Designing a helical minibinder for a plant BAG domain

The starting design is an 84-residue minibinder whose two helices lie along the helices of its target, a BAG domain-containing protein from flowering plants (Mesangiospermae). All structures and binding effects here are computed predictions, not experimental measurements.

Target sequence: MAGVKDMAKVVLLEDPASKERKLEQMKRDQGITKACEAIAGVRAEVSKLAEKVSALESAVREGKKVADKEFVVLTELLMVQLLKLDSIEAEGEAKVQRRIEVRRVQSFVENWTH

Starting binder: GEEARREIERLRRILRRSIERLNEMFARRIKRVIRRARRDGDDDDREVRRRVRRIRRLYRRVIRRLIRIYEKLIRRAEREDRDQ

This is the structural model for those sequences.
């Protein structure tokens, strides 16, 4: 009776090194998830800024004073988003997503300042 | 007048501060790109140089556009002052 319980206990018990590896993997996965969420937040903000710039495009071409000042503000806000992306520590999938978003935002700004 | 001169000085001050902010952002971004490349070892020197060049071109383009916009605004303020 005791031997069967002891055998079942040994089979079911996880050794300390294996438990430590599982905890480290969970922490890493949480970090990747949080970084991806931060990047998605930047992506959403960039999309809002891009819509505002697109709406101003004709007024800026016409040289309207208020549109010129607003265009400058929106452009600097987009540049701030690039700095935010660079500050997000990322590995795995998050690193890929950060690189994609940096390229996307740089392309937006290049097109709008052409 | 005095009102126009104050507005022109204000526009110049804002432009100067904007350029300073953009230069600081540029420096921070370059520093991060280089530090990250050295730490990770994922990118070779040529790839890092291409990224630095693109970032430099982006900031130069933005600064040039800001200067042109503010020069236009200053000229407008100067004309409006003369036309009073």
């Amino acid at each position: 009776m005791a031997g069967v319980k002891d055998m079942a206990k040994v089979v079911l018990l996880e050794d300390p090194a294996s438990k430590e590896r599982k905890l480290e993997q969970m922490k890493r996965d949480q970090g990747i998830t949080k970084a991806c969420e931060a990047i998605a937040g930047v992506r959403a903000e960039v999309s809002k800024l891009a819509e505002k710039v697109s709406a101003l495009e004709s007024a800026v071409r016409e040289g309207k004073k208020v549109a010129d000042k607003e265009f400058v503000v929106l452009t600097e806000l987009l540049m701030v988003q690039l700095l935010k992306l660079d500050s997000i520590e990322a590995e795995g999938e998050a690193k890929v997503q950060r690189r994609i978003e940096v390229r996307r935002v740089q392309s937006f700004v290049e097109n709008w300042t052409h | 007048g005095e009102e126009a001169r104050r507005e022109i000085e204000r526009l110049r001050r804002i432009l100067r501060r904007s350029i300073e902010r953009l230069n600081e952002m540029f420096a921070r971004r370059i520093k991060r790109v280089i530090r990250r490349a050295r730490r990770d070892g994922d990118d070779d020197d040529r790839e890092v140089r291409r990224r630095v060049r693109r970032i430099r071109r982006l900031y130069r383009r933005v600064i040039r556009r800001l200067i042109r916009i503010y020069e236009k605004l200053i000229r407008r303020a100067e004309r409006e002052d003369r036309d009073q």

In the middle of the interface, binder Leu22, Met25, Leu58, Tyr59 and Val62 gather around target Met79, while binder Leu66, Ile69 and Tyr70 cover target Val72. Salt bridges flank this nonpolar strip, including binder Arg21 with target Glu76 and binder Arg29 with target Asp86. Each step makes replacements in the parent sequence, meaning the best design so far.

Binder Ser18 hydrogen-bonds to target Glu76, Arg65 meets target Phe71 and the Trp112 backbone, and Leu73 rests on target Lys65 and Lys69. What happens if we change serine 18 to tyrosine, arginine 65 to threonine and leucine 73 to alanine? Predicted binding is greatly reduced, and the binder cannot be placed reliably. Tyrosine may crowd its site while the shorter side chains lose their reach.

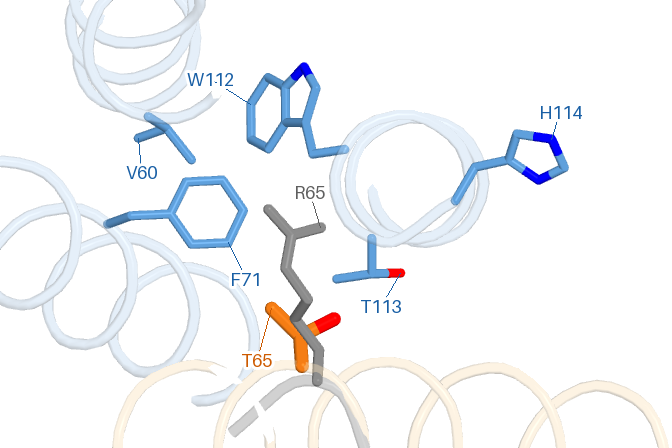
Arginine 65 (gray) to threonine (orange), overlaid on the parent's pose near target Phe71, Trp112 and Thr113 (blue). Each close-up shows one of several predicted models, with close polar atoms joined by dashes; the text goes by what most predictions agree on, which may be fewer bonds.

Binder Arg51 sits near the like-charged target Arg99, and Leu58 nestles against target Met79, Gln106 and Val109. How do arginine 51 to alanine, leucine 58 to methionine and leucine 73 to methionine fare? They are expected to reduce affinity. Met58 adds target Leu82 and Glu110, but Met73 loses target Lys65 and binder Tyr70 leaves target Val72. Those losses may outweigh any relief from charge repulsion.

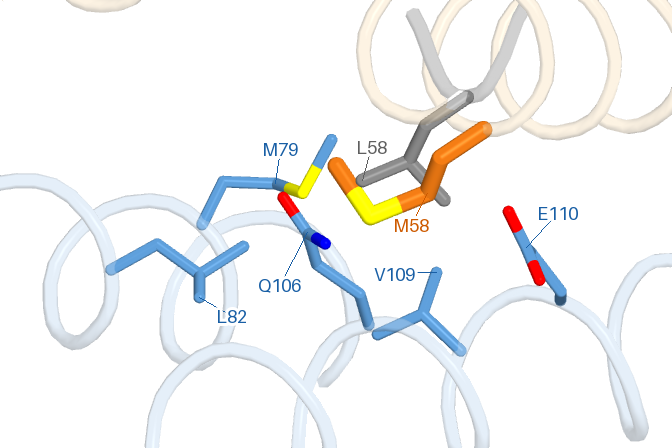
Leucine 58 to methionine, with target Met79, Leu82, Gln106 and Val109.

What about serine 18 to arginine and arginine 65 to methionine, together with leucine 22 to isoleucine beside target Met79? This is expected to be a much weaker binder. No dependable complex emerges, so the cause is uncertain, though methionine cannot make arginine's hydrogen bond to the target backbone.

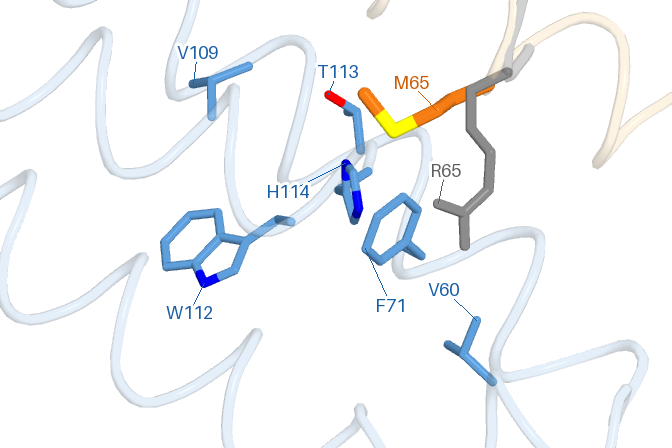
Arginine 65 to methionine, overlaid on the parent's pose near target Phe71 and Trp112.

Binder Arg54 bonds with target Ser107 and Glu110, Lys72 pairs with target Asp68, and Arg76 reaches target Gly63 and Lys65. What follows from arginine 54 to glutamine, lysine 72 to arginine and arginine 76 to methionine? Predicted binding is essentially unchanged, so the parent sequence stays. Arg72 preserves the salt bridge and Met76 still leans on target Lys65. Gln54 loses both partners, perhaps offset by a new bridge from binder Glu7 to target Lys69.

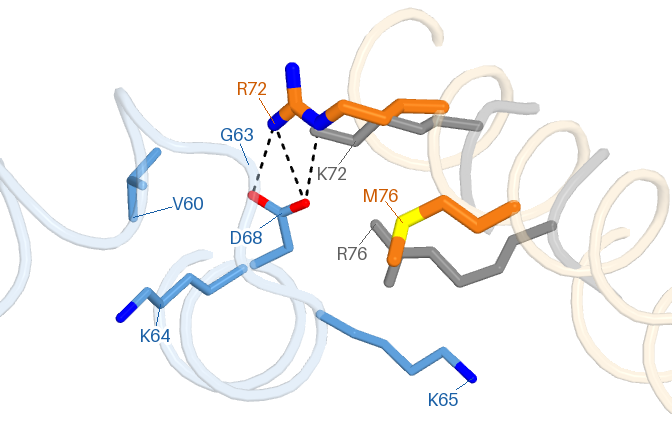
Arginine 76 to methionine and lysine 72 to arginine, with target Gly63, Lys65 and Asp68.

Binder Arg61 contacts target Glu110 and Thr113, Leu66 touches target Val72, and Glu80 has no steady partner. What should we expect from arginine 61 to lysine, leucine 66 to valine and glutamate 80 to alanine? Predicted binding is improved, and all three enter the parent sequence. Lys61 only grazes the old partners, Val66 still meets target Val72, and Ala80 stays clear of the interface. These contacts do not explain the gain.

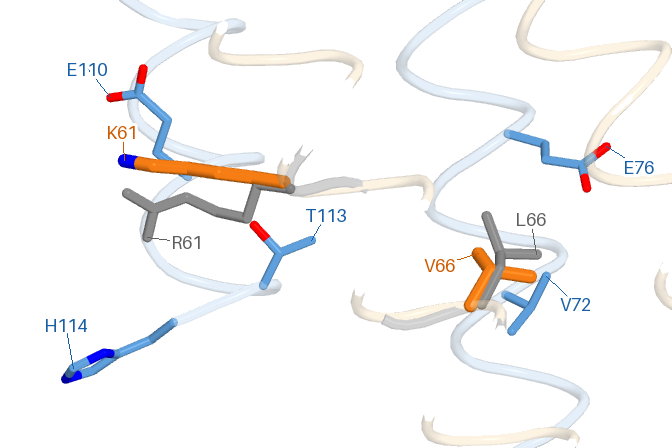
Arginine 61 to lysine and leucine 66 to valine, with target Val72, Glu110 and Thr113.

In this parent, Leu11 brushes target Lys69, Arg36 bonds to the target Asp86 backbone beside target Arg98, and Arg65 now also touches target Thr113. Where do leucine 11 to phenylalanine, arginine 36 to glutamate and arginine 65 to phenylalanine take us? Predicted binding falls sharply, leaving no trustworthy arrangement to inspect. Losing the positive charge at binder position 65 is again one suspect.

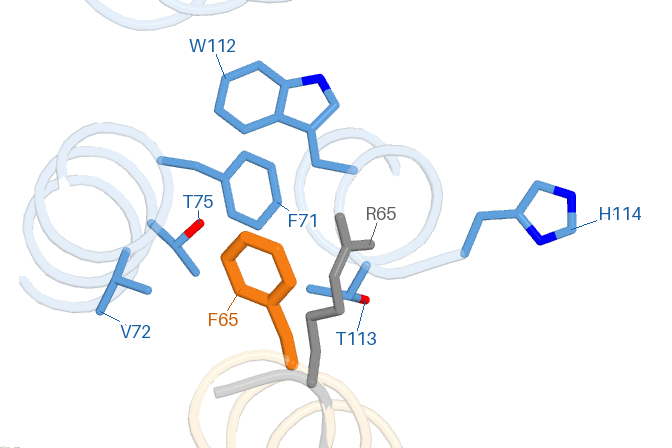
Arginine 65 to phenylalanine, overlaid on the parent's pose near target Phe71, Trp112 and Thr113.

Binder Arg36 and Arg51 both face target arginines. What if we try arginine 36 to tryptophan and arginine 51 to glutamate, plus serine 18 to alanine opposite target Glu76? Expected affinity stays about level, and none is kept. All three new side chains merely skim the target. Binder Glu47 gains a salt bridge to target Arg103 as Arg54 loses its bridge to target Glu110, possibly an even trade.

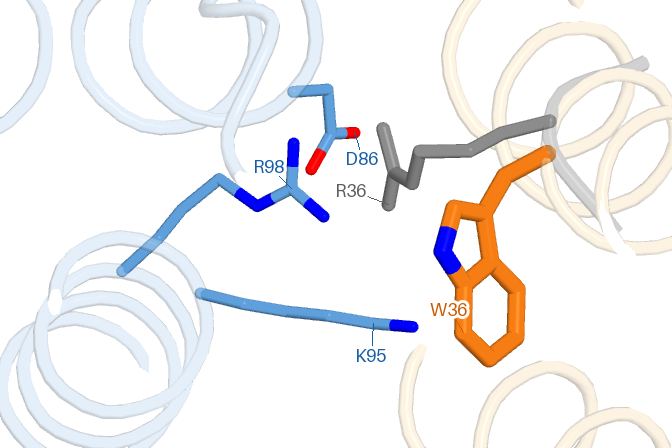
Arginine 36 to tryptophan, with target Asp86, Lys95 and Arg98.

Binder Arg32 touches target Asp86 and the Leu83 backbone, Gly41 lies in the connecting loop, and Tyr59 rests on target Met79. Do arginine 32 to asparagine, glycine 41 to proline and tyrosine 59 to asparagine help or hurt? Predicted binding hardly moves, and the parent stands. Asn32 hydrogen-bonds to target Asp86. Binder Asn59 and Val62 come away from target Met79, but binder Phe26 moves in and may compensate.

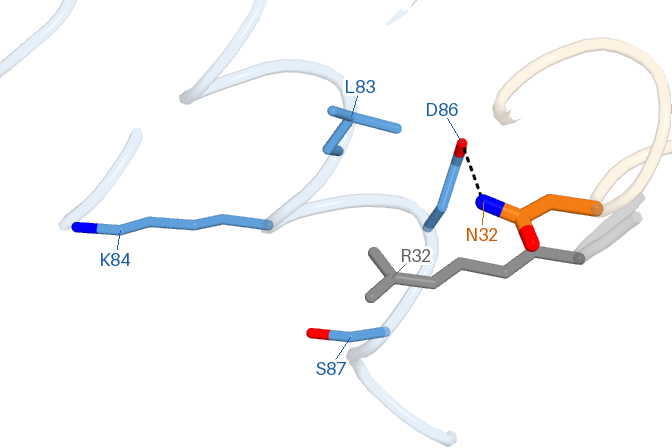
Arginine 32 to asparagine, with target Leu83, Asp86 and Ser87.

Binder Leu22 now only brushes target Glu76 and Met79, Leu73 lies on target Lys65 and Lys69, and Arg76 grazes target Gly63 and Lys65. What comes of leucine 22 to glutamine, leucine 73 to tryptophan and arginine 76 to methionine? A far weaker binder is expected, with no settled placement. Since Met76 is tolerated in an earlier step, suspicion falls on the polar glutamine near the nonpolar strip or on the bulky tryptophan.

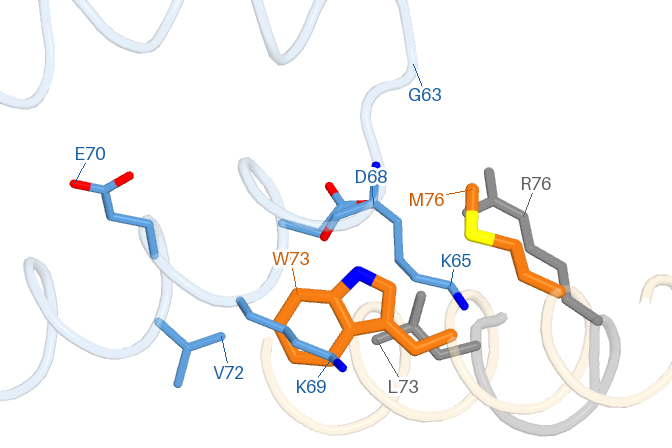
Leucine 73 to tryptophan and arginine 76 to methionine, overlaid on the parent's pose near target Lys65, Asp68 and Lys69.

Besides its salt bridge, binder Arg29 lies across target Leu82 and Leu83 and hydrogen-bonds to target Gln106. How does arginine 29 to leucine do, along with leucine 11 to proline near target Lys69 and tyrosine 70 to phenylalanine on target Val72? The set is expected to reduce affinity greatly. Leu29 and Phe70 keep the nonpolar contacts, but leucine can make neither polar bond. That loss is a plausible cause, and proline may also disturb the first helix.

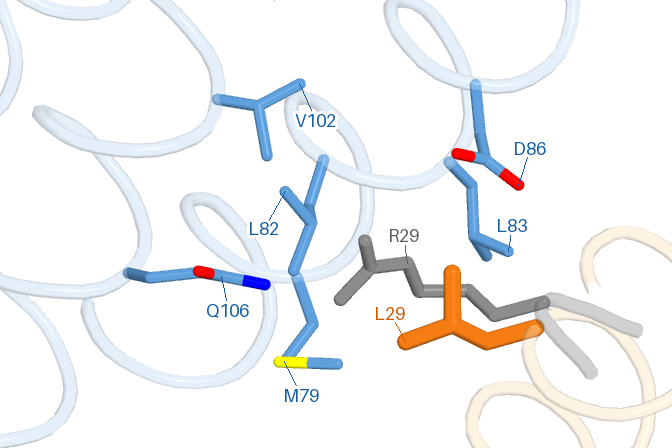
Arginine 29 to leucine, with target Leu82, Leu83, Asp86 and Gln106.

Binder Arg21, Arg29 and Arg39 pair with target Glu76, Asp86 and Glu89, respectively. What is the effect of arginine 21 to asparagine, arginine 29 to phenylalanine and arginine 39 to histidine? Predicted binding is severely reduced, and the binder's position becomes uncertain. These target acids probably need positive partners, although the step cannot say which matters most.

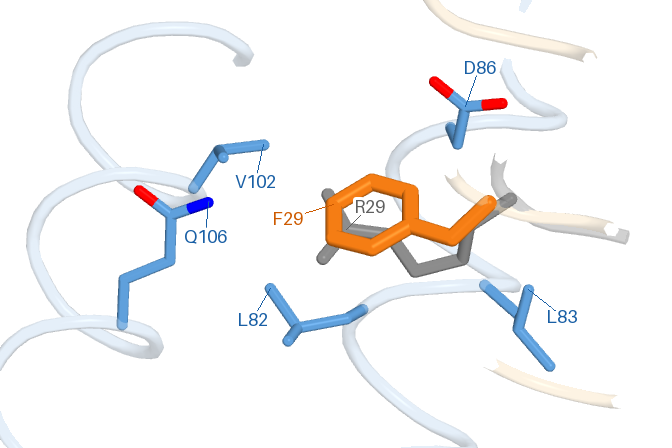
Arginine 29 to phenylalanine, with target Leu82, Leu83 and Asp86.

Return to binder Leu22 near target Met79, Arg65 on target Phe71 and Tyr70 on target Val72. What do leucine 22 to valine, arginine 65 to leucine and tyrosine 70 to leucine give? Expected affinity drops steeply, with no convincing bound structure. All three new residues are hydrophobic, which suggests that this surface also asks for particular shapes or polar groups.

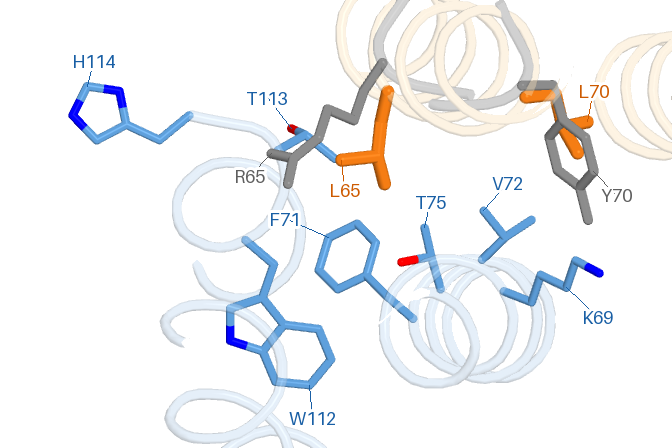
Arginine 65 to leucine and tyrosine 70 to leucine, overlaid on the parent's pose near target Phe71, Val72 and Trp112.

Binder Arg36 contacts target Asp86 and Arg98, while Arg54 contacts target Gln106 and Glu110. What if arginine 36 to leucine and arginine 54 to lysine accompany leucine 22 to proline? Predicted binding is reduced. Pro22 meets target Met79 and Leu36 meets target Asp86, but Lys54 makes no salt bridge. Binder Ser18 also loses its hydrogen bond, perhaps because proline distorts the helix one turn away.

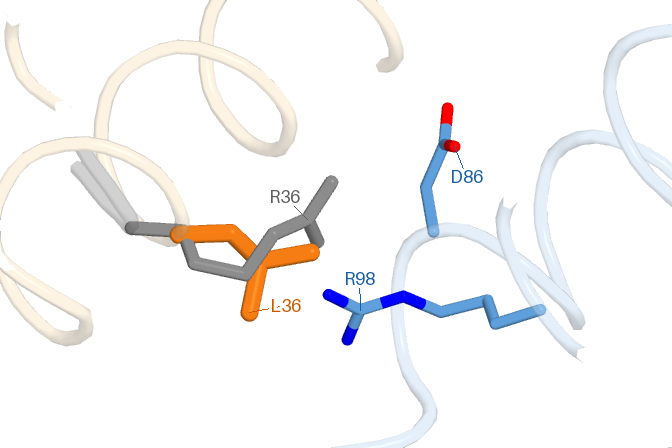
Arginine 36 to leucine, with target Asp86 and Arg98.

Binder Glu7 lightly touches target Lys69, and Val33 lies just beside target Asp86, the partner of binder Arg29. How do glutamate 7 to arginine, arginine 29 to glutamate and valine 33 to lysine play out? The result is expected to be a much weaker binder, and it cannot be positioned with confidence. Repulsion is a likely reason, since Glu29 would face an acid and Arg7 a lysine.

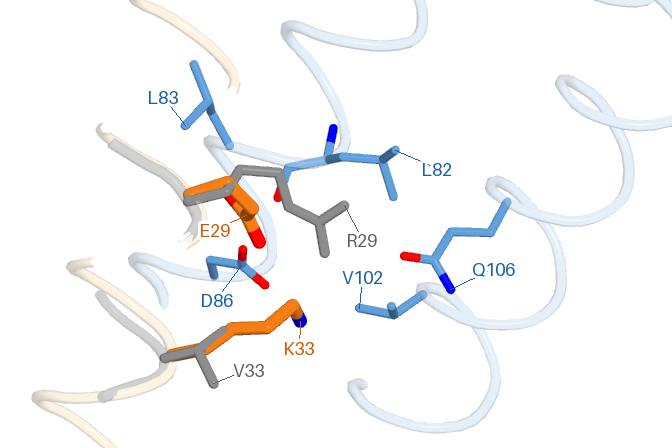
Arginine 29 to glutamate and valine 33 to lysine, overlaid on the parent's pose near target Leu83, Asp86 and Gln106.

Binder Leu58 covers target Met79, Gln106, Val109 and Glu110, Tyr70 covers target Val72, and Leu73 spans the two target lysines. What happens with leucine 58 to isoleucine, tyrosine 70 to alanine and leucine 73 to valine? A large loss of affinity is predicted. Ile58 gives up target Met79 and Val109, Ala70 falls out of contact, and Val73 keeps only target Lys69. Binder Tyr59 and Val62 also leave target Met79, so looser packing along the second helix is the likely cost.

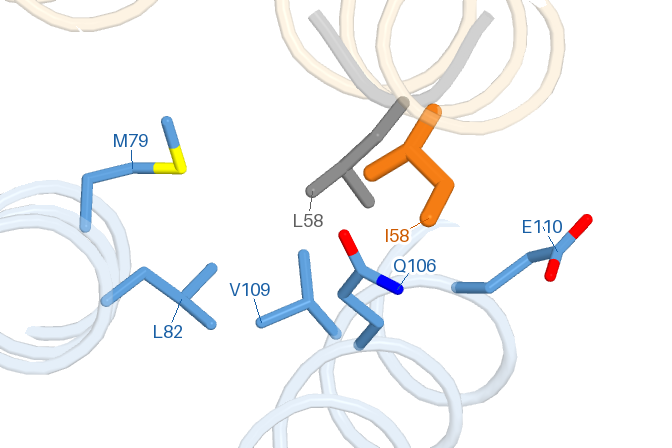
Leucine 58 to isoleucine, with target Met79, Gln106, Val109 and Glu110.

Consider binder Arg54 at target Glu110, Tyr59 at target Met79, and Leu73 on those same lysines. What do we get from arginine 54 to aspartate, tyrosine 59 to asparagine and leucine 73 to methionine? Predicted binding is about the same, and the parent sequence remains. Asp54 and Asn59 lose those contacts, Met73 shifts to target Asp68, and binder Leu22 settles against target Glu76 and Met79. Once more, another binder residue seems able to stand in for Tyr59.

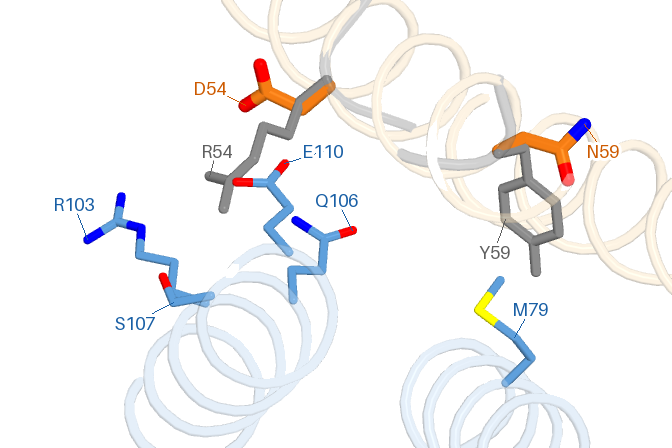
Arginine 54 to aspartate and tyrosine 59 to asparagine, with target Met79, Gln106 and Glu110.

Binder Ile14 has no steady partner, Met25 touches target Met79, Val80 and Leu83, and Arg65 meets target Phe71, Trp112 and Thr113. What about isoleucine 14 to glutamate, methionine 25 to valine and arginine 65 to lysine? Together they are expected to enhance affinity, and all are kept. Glu14 forms a salt bridge with target Lys69, while binder Glu7 gains one with target Lys65. Val25 retains only target Met79, and the binder's new Lys65 keeps target Phe71 and Thr113 without the backbone hydrogen bond. The added charge pairs may drive the gain, though no replacement is tested alone.

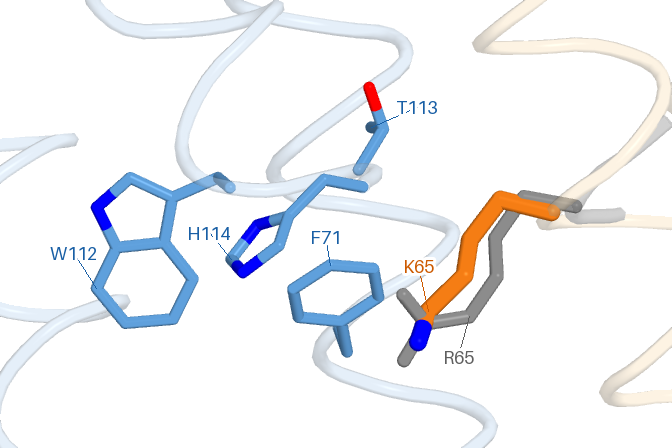
Arginine 65 to lysine, with target Phe71, Trp112 and Thr113.

That step yields the best design overall, which is expected to be a stronger binder than the start. It carries Lys61, Val66 and Ala80, together with Glu14, Val25 and Lys65.

Final binder: GEEARREIERLRRELRRSIERLNEVFARRIKRVIRRARRDGDDDDREVRRRVRRIRRLYRKVIRKVIRIYEKLIRRAERADRDQ

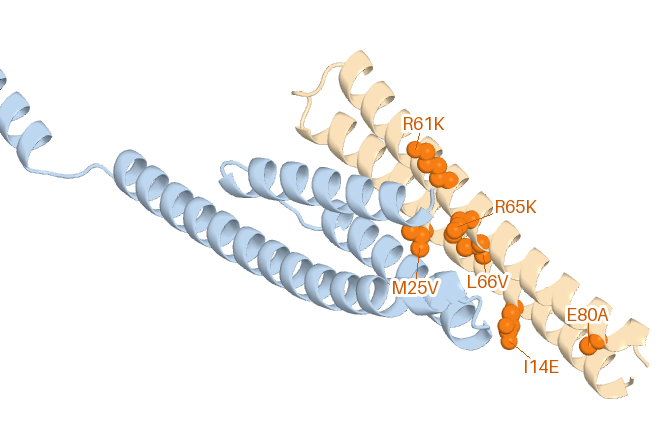
The final complex, with the target pale blue, the binder pale orange and side chains that differ from the start as orange spheres.

So what does this target want? The predictions favor nonpolar cover for target Phe71, Val72 and Met79, supplied by binder Leu22, Val25, Leu58, Val62, Val66, Ile69 and Tyr70, with Leu73 alongside. Valine suffices at binder positions 25 and 66, and positions 54 and 59 tolerate considerable change. Every step that replaces binder Leu22, Leu58 or Tyr70 lowers predicted binding, although other replacements always come with it.

Around that strip, the predictions favor complementary charge: binder arginines at 21, 29 and 39 for target Glu76, Asp86 and Glu89, and binder glutamates at 7 and 14 for target Lys65 and Lys69. Binder Arg29 looks especially valuable, because its stem packs against leucines while its tip makes polar bonds. Binder position 65 appears to need a long, positive side chain, either arginine or lysine. With the caution that these are inferences from grouped replacements, the predictions argue against removing the positive charge at 29 or 65, putting proline in the first helix, or thinning several nonpolar contacts at once.